Substitutions in a minibinder against a Prevotella Panacea domain protein

The target was the antitoxin SocA-like Panacea domain-containing protein from Prevotella.

Target sequence: MKTIEQIEKIKAVVLYVLNKMPTGVDYIKLSKLLYFAQRESLVLYGKTIFDDTFKARDRGPVPTLTYKVLKMIENGDDFNECNELKEFGNSIKVVRQKATALQNCNIDLLTSIDMKILDDTIKKYGNINSKKLSEMTHDEVYNSIIEKMKDDPEKNIFTLIDIARSGGASEEMIEYIRNKQVLKKALA

Starting binder sequence: MTEEEKREEFALFLAGIAQFLAQKARYENGRKGGDDERHLREYQEVLRRENRLELRFFAFLASL

Predicted starting complex, target first:
Amino acid sequence: MKTIEQIEKIKAVVLYVLNKMPTGVDYIKLSKLLYFAQRESLVLYGKTIFDDTFKARDRGPVPTLTYKVLKMIENGDDFNECNELKEFGNSIKVVRQKATALQNCNIDLLTSIDMKILDDTIKKYGNINSKKLSEMTHDEVYNSIIEKMKDDPEKNIFTLIDIARSGGASEEMIEYIRNKQVLKKALA
Amino acid sequence: MTEEEKREEFALFLAGIAQFLAQKARYENGRKGGDDERHLREYQEVLRRENRLELRFFAFLASL
């Protein structure tokens, strides 16, 4: 389960994108924009923008909490366990798998680097159609995960190192990311 | 190495990590314009110094 802080940051990142694309963003495009932004953050700064977990699906990487919230909105499902998820769900309108923001993002949760990466990602990829964006994510990293899923469908998660490698991160940056993960476990 | 000496090494490491977190936060929040390439290079140098501190700490842990 994500913490309250994690959910609030995911909501802020998603709303930031939707605020910049006010006519609406379909699920495939939204997922790829978020993936490319997370990837860029890892490649350049060795950190995530948000703590959503990306899973491999047929059309590429999908941010699992975000996708769950969008599907629950679409289906009219209720969020009974957590007020923050309910507020996240209430902040977005979904019509035929196209999301629009009903609220402004909480900009206080985004650093200057977060916003620059999101702005650059929207500028670079926002006008590329969803099918093309999906194809761009079917790289060697994605294919490796799909291959593992043939043996175990639950091995469908992009690690942070997977995402960084997908973006062409240097081996030095990969080492940094790996060491931060090791340290986190050693100190837990 | 005594338990007290181990605690001191751990405290020194955590203090060093806190200093690098502060440096990273200044870059994340304070440099919005200017030379993006230099800003990125400076941030990545902080990451390299932090990584060296962490590798030293991993060696310390392995020695216990």
């Amino acid at each position: 389960m994500k913490t309250i802080e994690q959910i609030e940051k995911i909501k802020a990142v998603v709303l930031y994108v939707l605020n910049k694309m006010p006519t609406g963003v379909d699920y495939i495009k939204l997922s790829k924009l978020l993936y490319f932004a997370q990837r860029e953050s890892l490649v350049l700064y060795g950190k995530t923008i948000f703590d959503d977990t990306f899973k491999a699906r047929d059309r590429g990487p999908v941010p699992t909490l975000t996708y769950k919230v969008l599907k629950m909105i679409e289906n009219g499902d209720d969020f009974n366990e957590c007020n923050e998820l309910k507020e996240f769900g209430n902040s977005i309108k979904v019509v035929r798998q196209k999301a629009t923001a009903l609220q402004n993002c909480n900009i206080d949760l985004l650093t200057s680097i977060d916003m620059k990466i999101l702005d650059d990602t929207i500028k670079k990829y926002g006008n590329i159609n969803s099918k093309k964006l999906s194809e761009m994510t079917h790289d060697e990293v994605y294919n490796s995960i799909i291959e593992k899923m043939k043996d175990d469908p639950e091995k469908n998660i992009f690690t942070l190192i997977d995402i960084a490698r997908s973006g062409g991160a240097s081996e030095e940056m990969i080492e940094y990311i790996r060491n931060k993960q090791v340290l986190k476990k050693a100190l837990a | 190495m005594t338990e007290e000496e181990k605690r001191e090494e751990f405290a020194l490491f955590l203090a060093g990590i806190a200093q690098f977190l502060a440096q990273k936060a200044r870059y994340e929040n304070g440099r919005k314009g200017g030379d993006d390439e230099r800003h990125l290079r400076e941030y990545q140098e902080v990451l390299r110094r932090e990584n060296r501190l962490e590798l030293r700490f991993f060696a310390f842990l392995a020695s216990l």

All structures and outcomes described here were predicted by computation, and none was measured in an experiment.

The first design changed Tyr43 to Met in the binder's second helix, and predicted affinity fell far below that of the starting sequence. The tyrosine had rested against the target's Tyr45 and Ile113, whereas the methionine variant could not be placed reliably on the target. A flexible chain was probably a poor replacement for the phenol ring. The starting sequence remained the template, meaning the best design so far and the base for the next substitution.

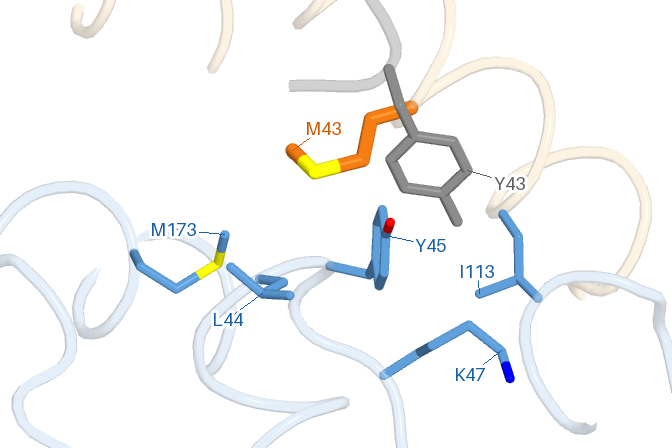
Tyr43 to Met, with the old side chain in gray, the new one in orange, and target residues including Tyr45 and Ile113 in blue. Dashes in these pictures mark polar contacts in a single prediction; a bond that most other predictions lack is treated as absent in the text.

With Glu28 to Leu in the first helix, the binder was predicted to hold the target more avidly. Both side chains lay against the target's Lys47, Thr111 and Ile113, and the main-chain hydrogen bonds to its Ser112 and Ile113 persisted. Glutamate had formed no salt bridge with that lysine, so leucine plausibly filled the site without the cost of partly burying a charge. Elsewhere, binder Tyr43 gained a hydrogen bond to the backbone of target Tyr45 and lost contact with target Ile113. Binder Asp36 lost its salt bridge to target Lys116, and binder Leu47 no longer touched target Tyr45. This design became the template.

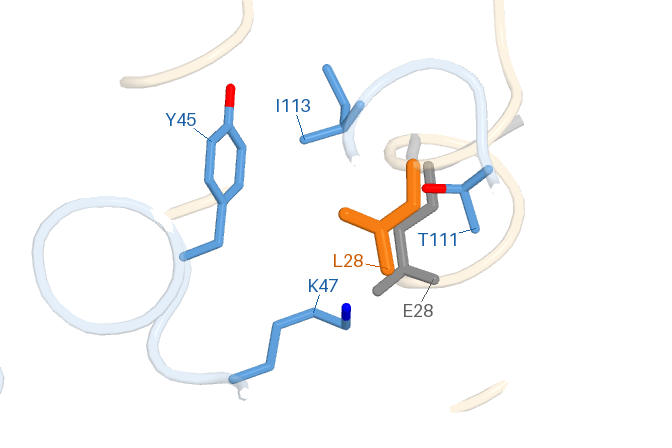
Glu28 to Leu beside the target's Lys47, Thr111 and Ile113.

Asn51 to Leu, in the second helix, rendered the modelled binder far less potent at binding than the template. The asparagine had hydrogen-bonded to target Asn179, and with leucine no dependable binding arrangement emerged. Leucine is similar in size but has no polar side-chain atoms, which suggested that the amide mattered.

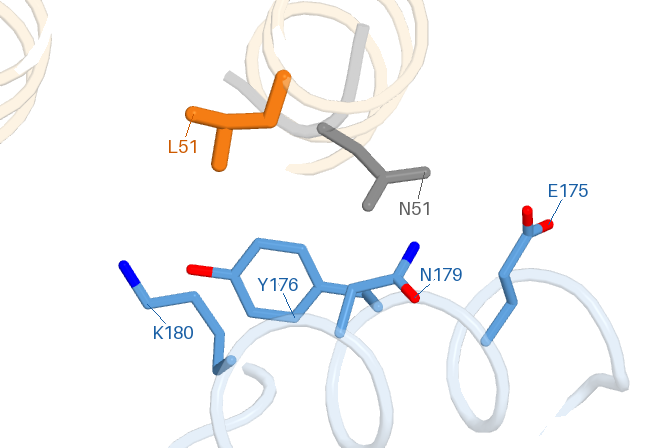
Asn51 to Leu, laid onto the earlier design's pose, near the target's Tyr176 and Asn179.

Computed affinity after Phe13 to Glu, in the first helix, stood far below the template's. The phenyl ring had leaned on target Leu183, while the variant's position on the target was uncertain. Putting a carboxylate against a hydrophobic side chain was the likely problem.

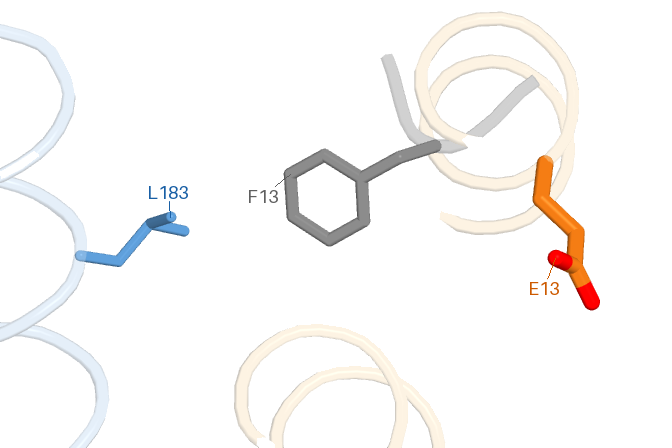
Phe13 to Glu, overlaid on the earlier design's pose, next to target Leu183.

With Tyr43 to Phe, the binder was expected to bind far less avidly. In the template, this tyrosine both touched target Tyr45 and hydrogen-bonded to its backbone. Removing only the hydroxyl left no convincing complex. Taken with the methionine result, this pointed to a need for the whole tyrosine side chain, polar tip included.

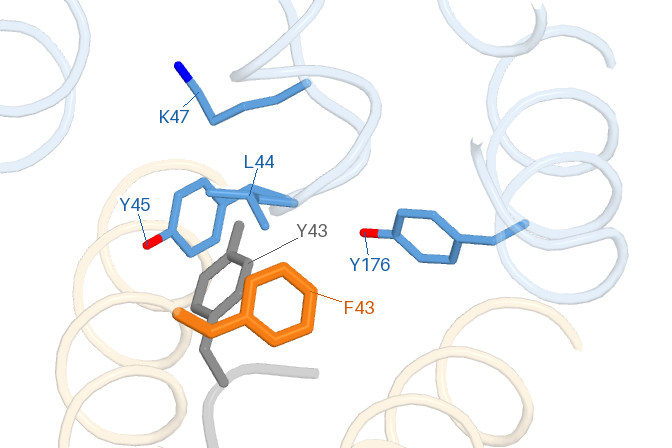
Tyr43 to Phe among the target's Leu44, Tyr45, Lys47 and Tyr176.

Leu28 to Tyr made predicted binding far weaker than the template's. Tyrosine kept the contacts with the target's Lys47 and Thr111 and the main-chain bonds to its Ser112 and Ile113, and added a backbone hydrogen bond to that serine. However, it no longer nestled against the isoleucine, as both glutamate and leucine had. The ring may have been too large to seat properly.

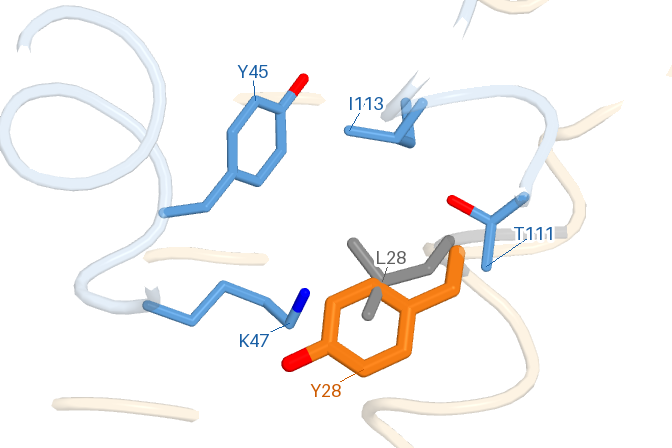
Leu28 to Tyr with the target's Lys47, Thr111 and Ile113.

After Glu50 to Phe, in the second helix, modelled affinity lay far below that of the template. The glutamate had touched and hydrogen-bonded to target Tyr176 while forming a salt bridge with target Lys180. The variant had no trustworthy placement, perhaps because phenylalanine added bulk and could supply neither polar interaction.

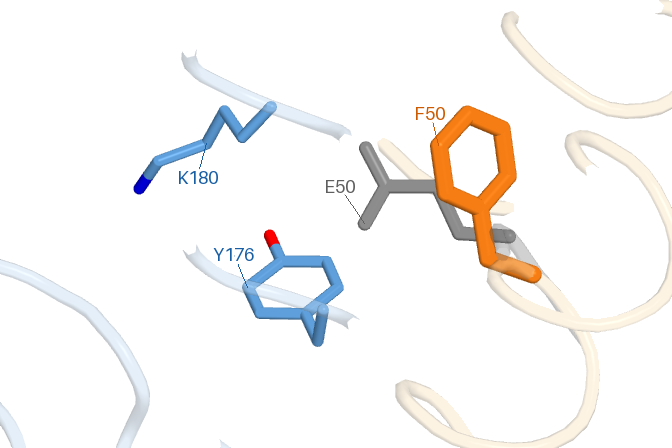
Glu50 to Phe near the target's Tyr176 and Lys180.

With Phe58 to Arg, late in the second helix, the binder was predicted to bind much less avidly. Phenylalanine had covered the target's Asn179, Val182 and Leu183, whereas arginine made only a hydrogen bond to the asparagine. That bond apparently could not make up for leaving a largely hydrophobic patch uncovered.

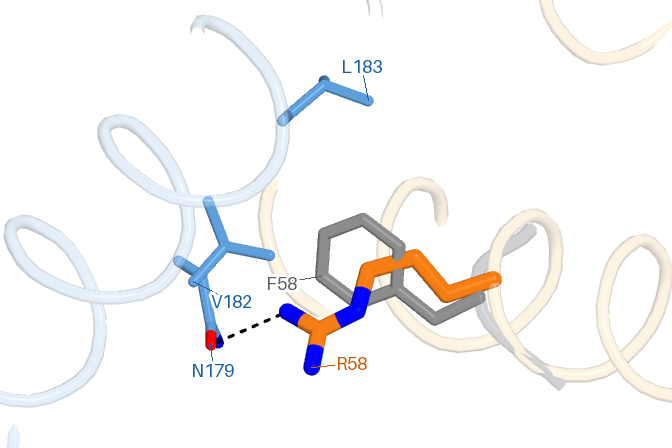
Phe58 to Arg alongside the target's Asn179, Val182 and Leu183.

Ile17 to Phe, in the first helix, left the binder about as potent as the template in predicted binding. Isoleucine had made no consistent contact with the target, and the longer phenylalanine reached target Leu183. The added contact brought no clear benefit, and the substitution was not kept.

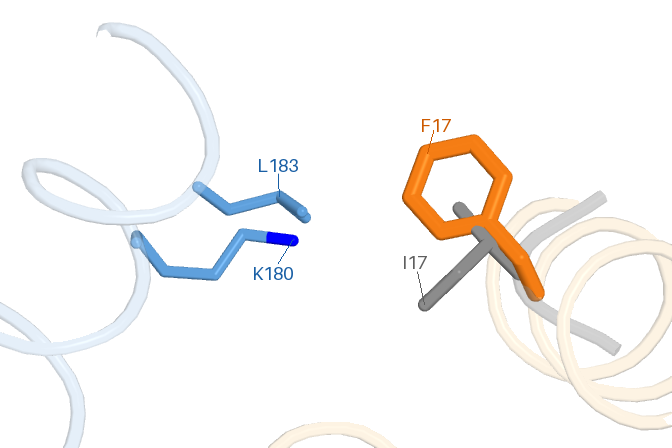
Ile17 to Phe with the target's Lys180 and Leu183.

Expected affinity after Glu50 to Gln stood below the template's. Glutamine still lay against target Tyr176, but lost the hydrogen bond to it and the salt bridge to target Lys180. Binder Glu54 also lost its salt bridge to that lysine. Preserving glutamate's shape may explain why the penalty was milder than with phenylalanine, while the remaining loss suggested a role for the carboxylate.

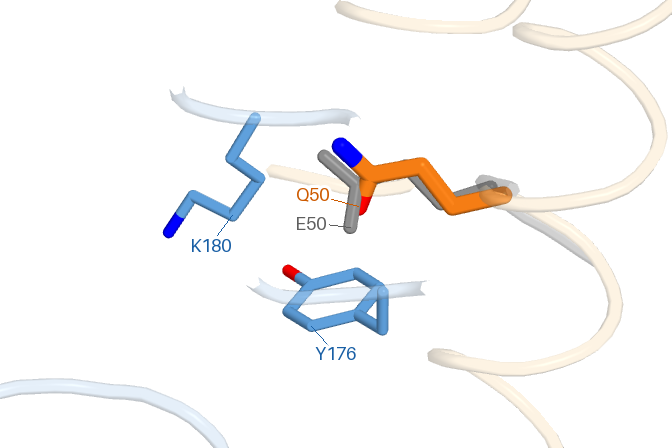
Glu50 to Gln beside the target's Tyr176 and Lys180.

With Asp36 to Trp, early in the second helix, the modelled binder held the target less avidly. Aspartate had touched target Lys116, and tryptophan touched both that residue and target Ile113, so the contacts alone did not explain the decline. An acidic group near the lysine may have been useful even without a steady salt bridge.

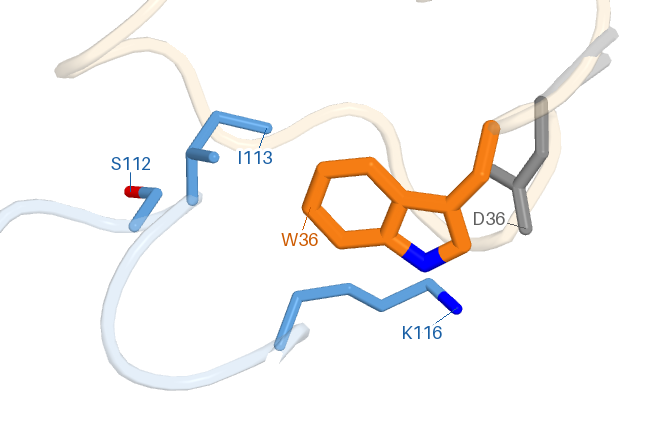
Asp36 to Trp near the target's Ser112, Ile113 and Lys116.

Asn51 to Trp rendered the binder far weaker than the template in computed binding. Where asparagine had hydrogen-bonded to target Asn179, tryptophan gave no well-defined complex. Both a medium and a large hydrophobic residue had now fared badly here, consistent with a site suited to a small polar group.

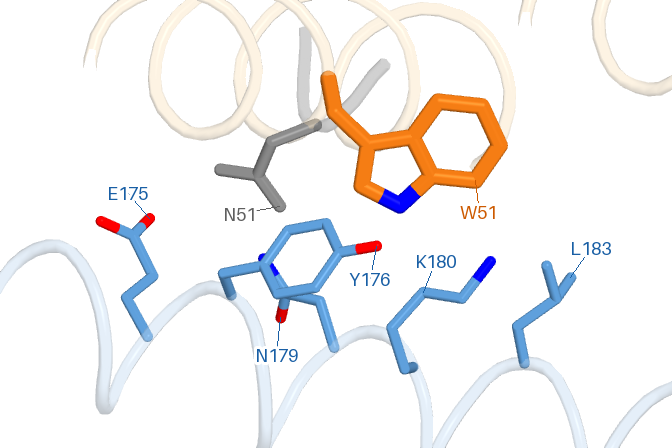
Asn51 to Trp, placed on the earlier design's pose, with the target's Tyr176, Asn179 and Lys180.

Predicted affinity after Glu54 to Ile, in the second helix, rose above that of the template. Glutamate had formed a salt bridge with target Lys180 and touched target Leu183. Isoleucine gave up the bridge and rested against both residues. Lysine has a long hydrocarbon stem, and nonpolar contact with it and the nearby leucine was plausibly worth more, especially as binder Glu50 still paired with the charge. This design, carrying Leu28 and Ile54, became the template.

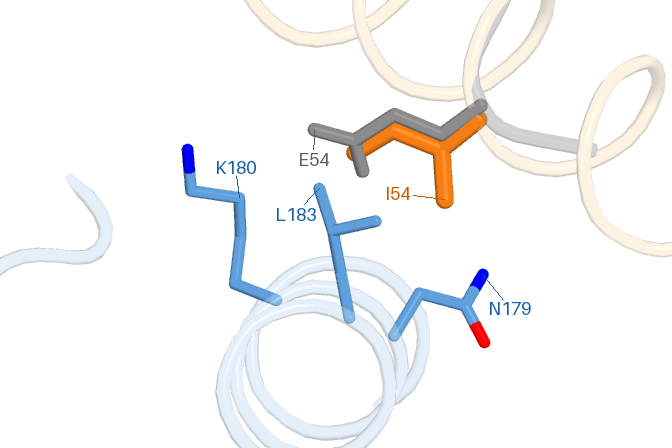
Glu54 to Ile next to the target's Asn179, Lys180 and Leu183.

With Phe13 to Trp, the binder was expected to bind about as before. Tryptophan preserved the contact with target Leu183 and extended to target Leu187, which binder Phe57 now touched as well. The position seemed to tolerate a larger aromatic ring where it had rejected an acid, but the template stayed unchanged.

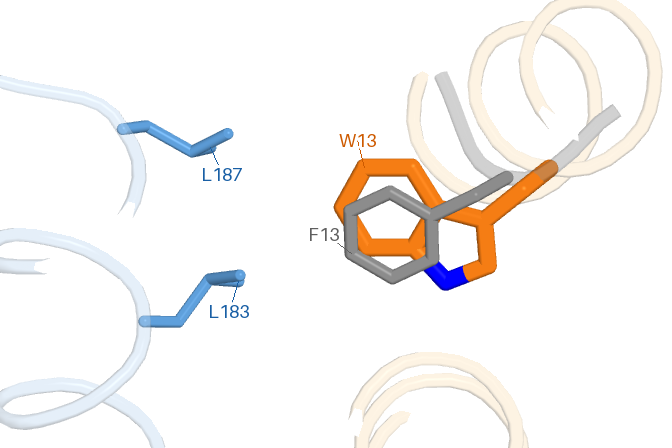
Phe13 to Trp beside the target's Leu183 and Leu187.

Ile17 to Phe, now made on the template containing Ile54, again left predicted binding potency roughly equal. Isoleucine had only grazed target Leu183, while phenylalanine made fuller contact, and binder Asp36 regained its salt bridge to target Lys116. The binder's Phe13, Ile54, Phe57 and Phe58 already surrounded that leucine, so there may have been little left to gain. Ile17 was retained.

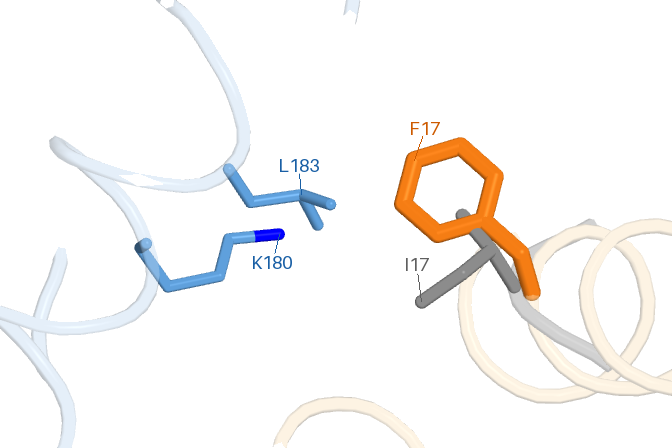
Ile17 to Phe shown with the target's Lys180 and Leu183.

Computed affinity after Phe58 to Leu stood about level with the template's. Leucine held on to the target's Val182 and Leu183 but not its Asn179, which binder Ile54 contacted instead. Set against the arginine result, this suggested that hydrophobic character mattered more here than an aromatic ring. The substitution was not carried forward.

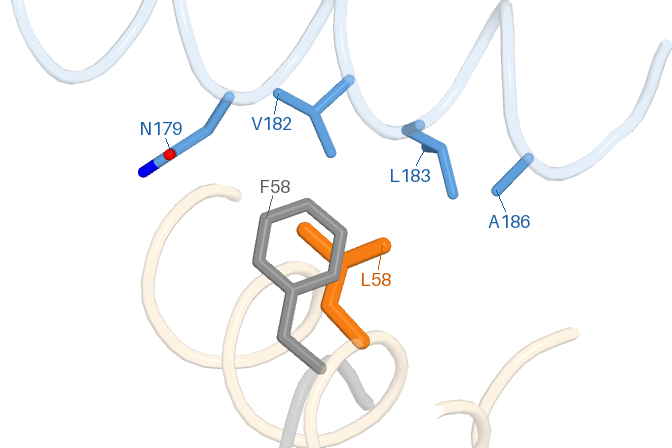
Phe58 to Leu among the target's Asn179, Val182, Leu183 and Ala186.

With Leu40 to Ile, in the second helix, the binder was predicted to bind much as the template did. Leucine had touched the target's Leu44 and Tyr45, and isoleucine reached only the former. Binder Tyr43 lost its hydrogen bond to the target backbone. In possible compensation, binder Asp36 formed a salt bridge with target Lys116, and the binder's Gln44 and Phe57 met the target's Met173 and Leu187, respectively. That hydrogen bond alone was therefore unlikely to explain the sensitivity of Tyr43. The template kept Leu40.

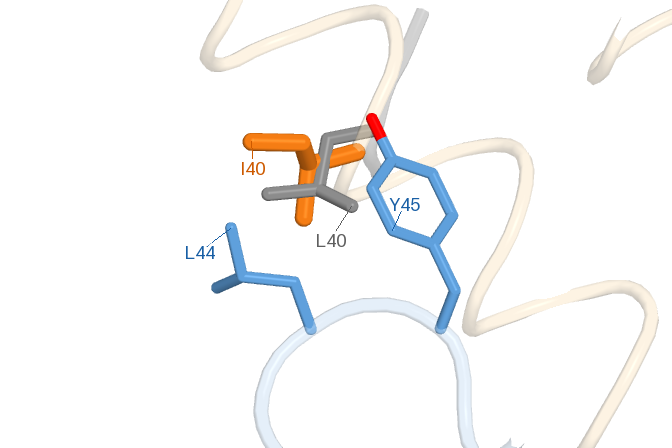
Leu40 to Ile next to the target's Leu44 and Tyr45.

Glu50 to Asp made the binder far less potent than the template in modelled binding. The shorter acid kept the salt bridge to target Lys180 but lost both the hydrogen bond and the packing with target Tyr176. The binder also shifted: its Asn29 lost a backbone hydrogen bond to target Ser112, and its Ile54 lost contact with target Lys180. A potentially repulsive approach between binder Lys24 and that lysine disappeared too, without rescuing the design. Charge alone seemed insufficient without glutamate's reach.

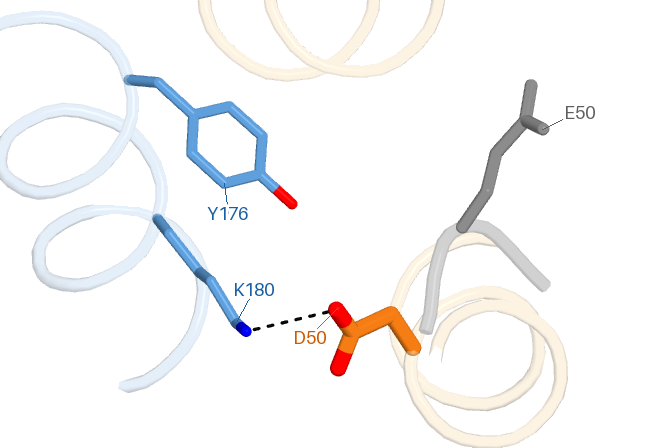
Glu50 to Asp, with the old binder laid onto the new pose, near the target's Tyr176 and Lys180.

The best design overall combined Glu28 to Leu with Glu54 to Ile. It was predicted to bind far better than the starting sequence, with a confidently modelled interface.

Final binder sequence: MTEEEKREEFALFLAGIAQFLAQKARYLNGRKGGDDERHLREYQEVLRRENRLILRFFAFLASL

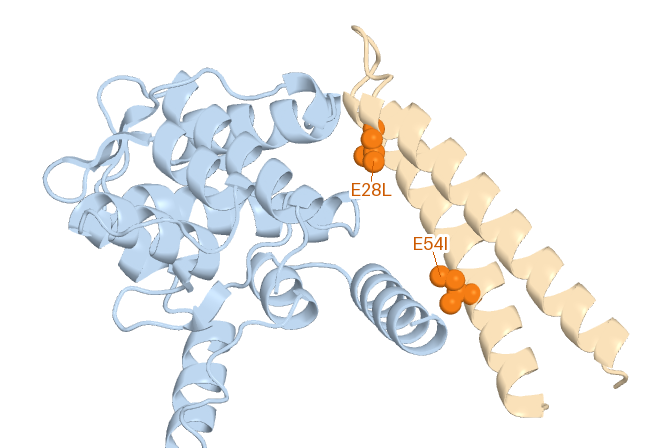
The whole final complex, with the target in pale blue, the binder in pale orange, and the substituted Leu28 and Ile54 side chains as orange spheres.

For this target, the predictions favored medium-sized aliphatic residues at binder positions 28 and 54: leucine against the target's Lys47, Thr111 and Ile113, and isoleucine against its Lys180 and Leu183. They also favored hydrophobic cover around the target's Val182 and Leu183, supplied by phenylalanine or tryptophan at binder position 13 and phenylalanine or leucine at 58. Between these regions the preferences were stricter, with the binder's Tyr43 facing target Tyr45, its Glu50 engaging target Tyr176 and Lys180, and its Asn51 bonding to target Asn179. Every replacement tried at those positions lowered predicted affinity, even conservative ones.

The predictions also argued against an acid at binder position 13, arginine at 58, tyrosine at 28 and tryptophan at 36, while phenylalanine at 17 and isoleucine at 40 made little difference. Overall, they favored keeping the closely matched polar side chains and fitting compact hydrophobic ones on either side, over adding bulk merely to touch more of the target.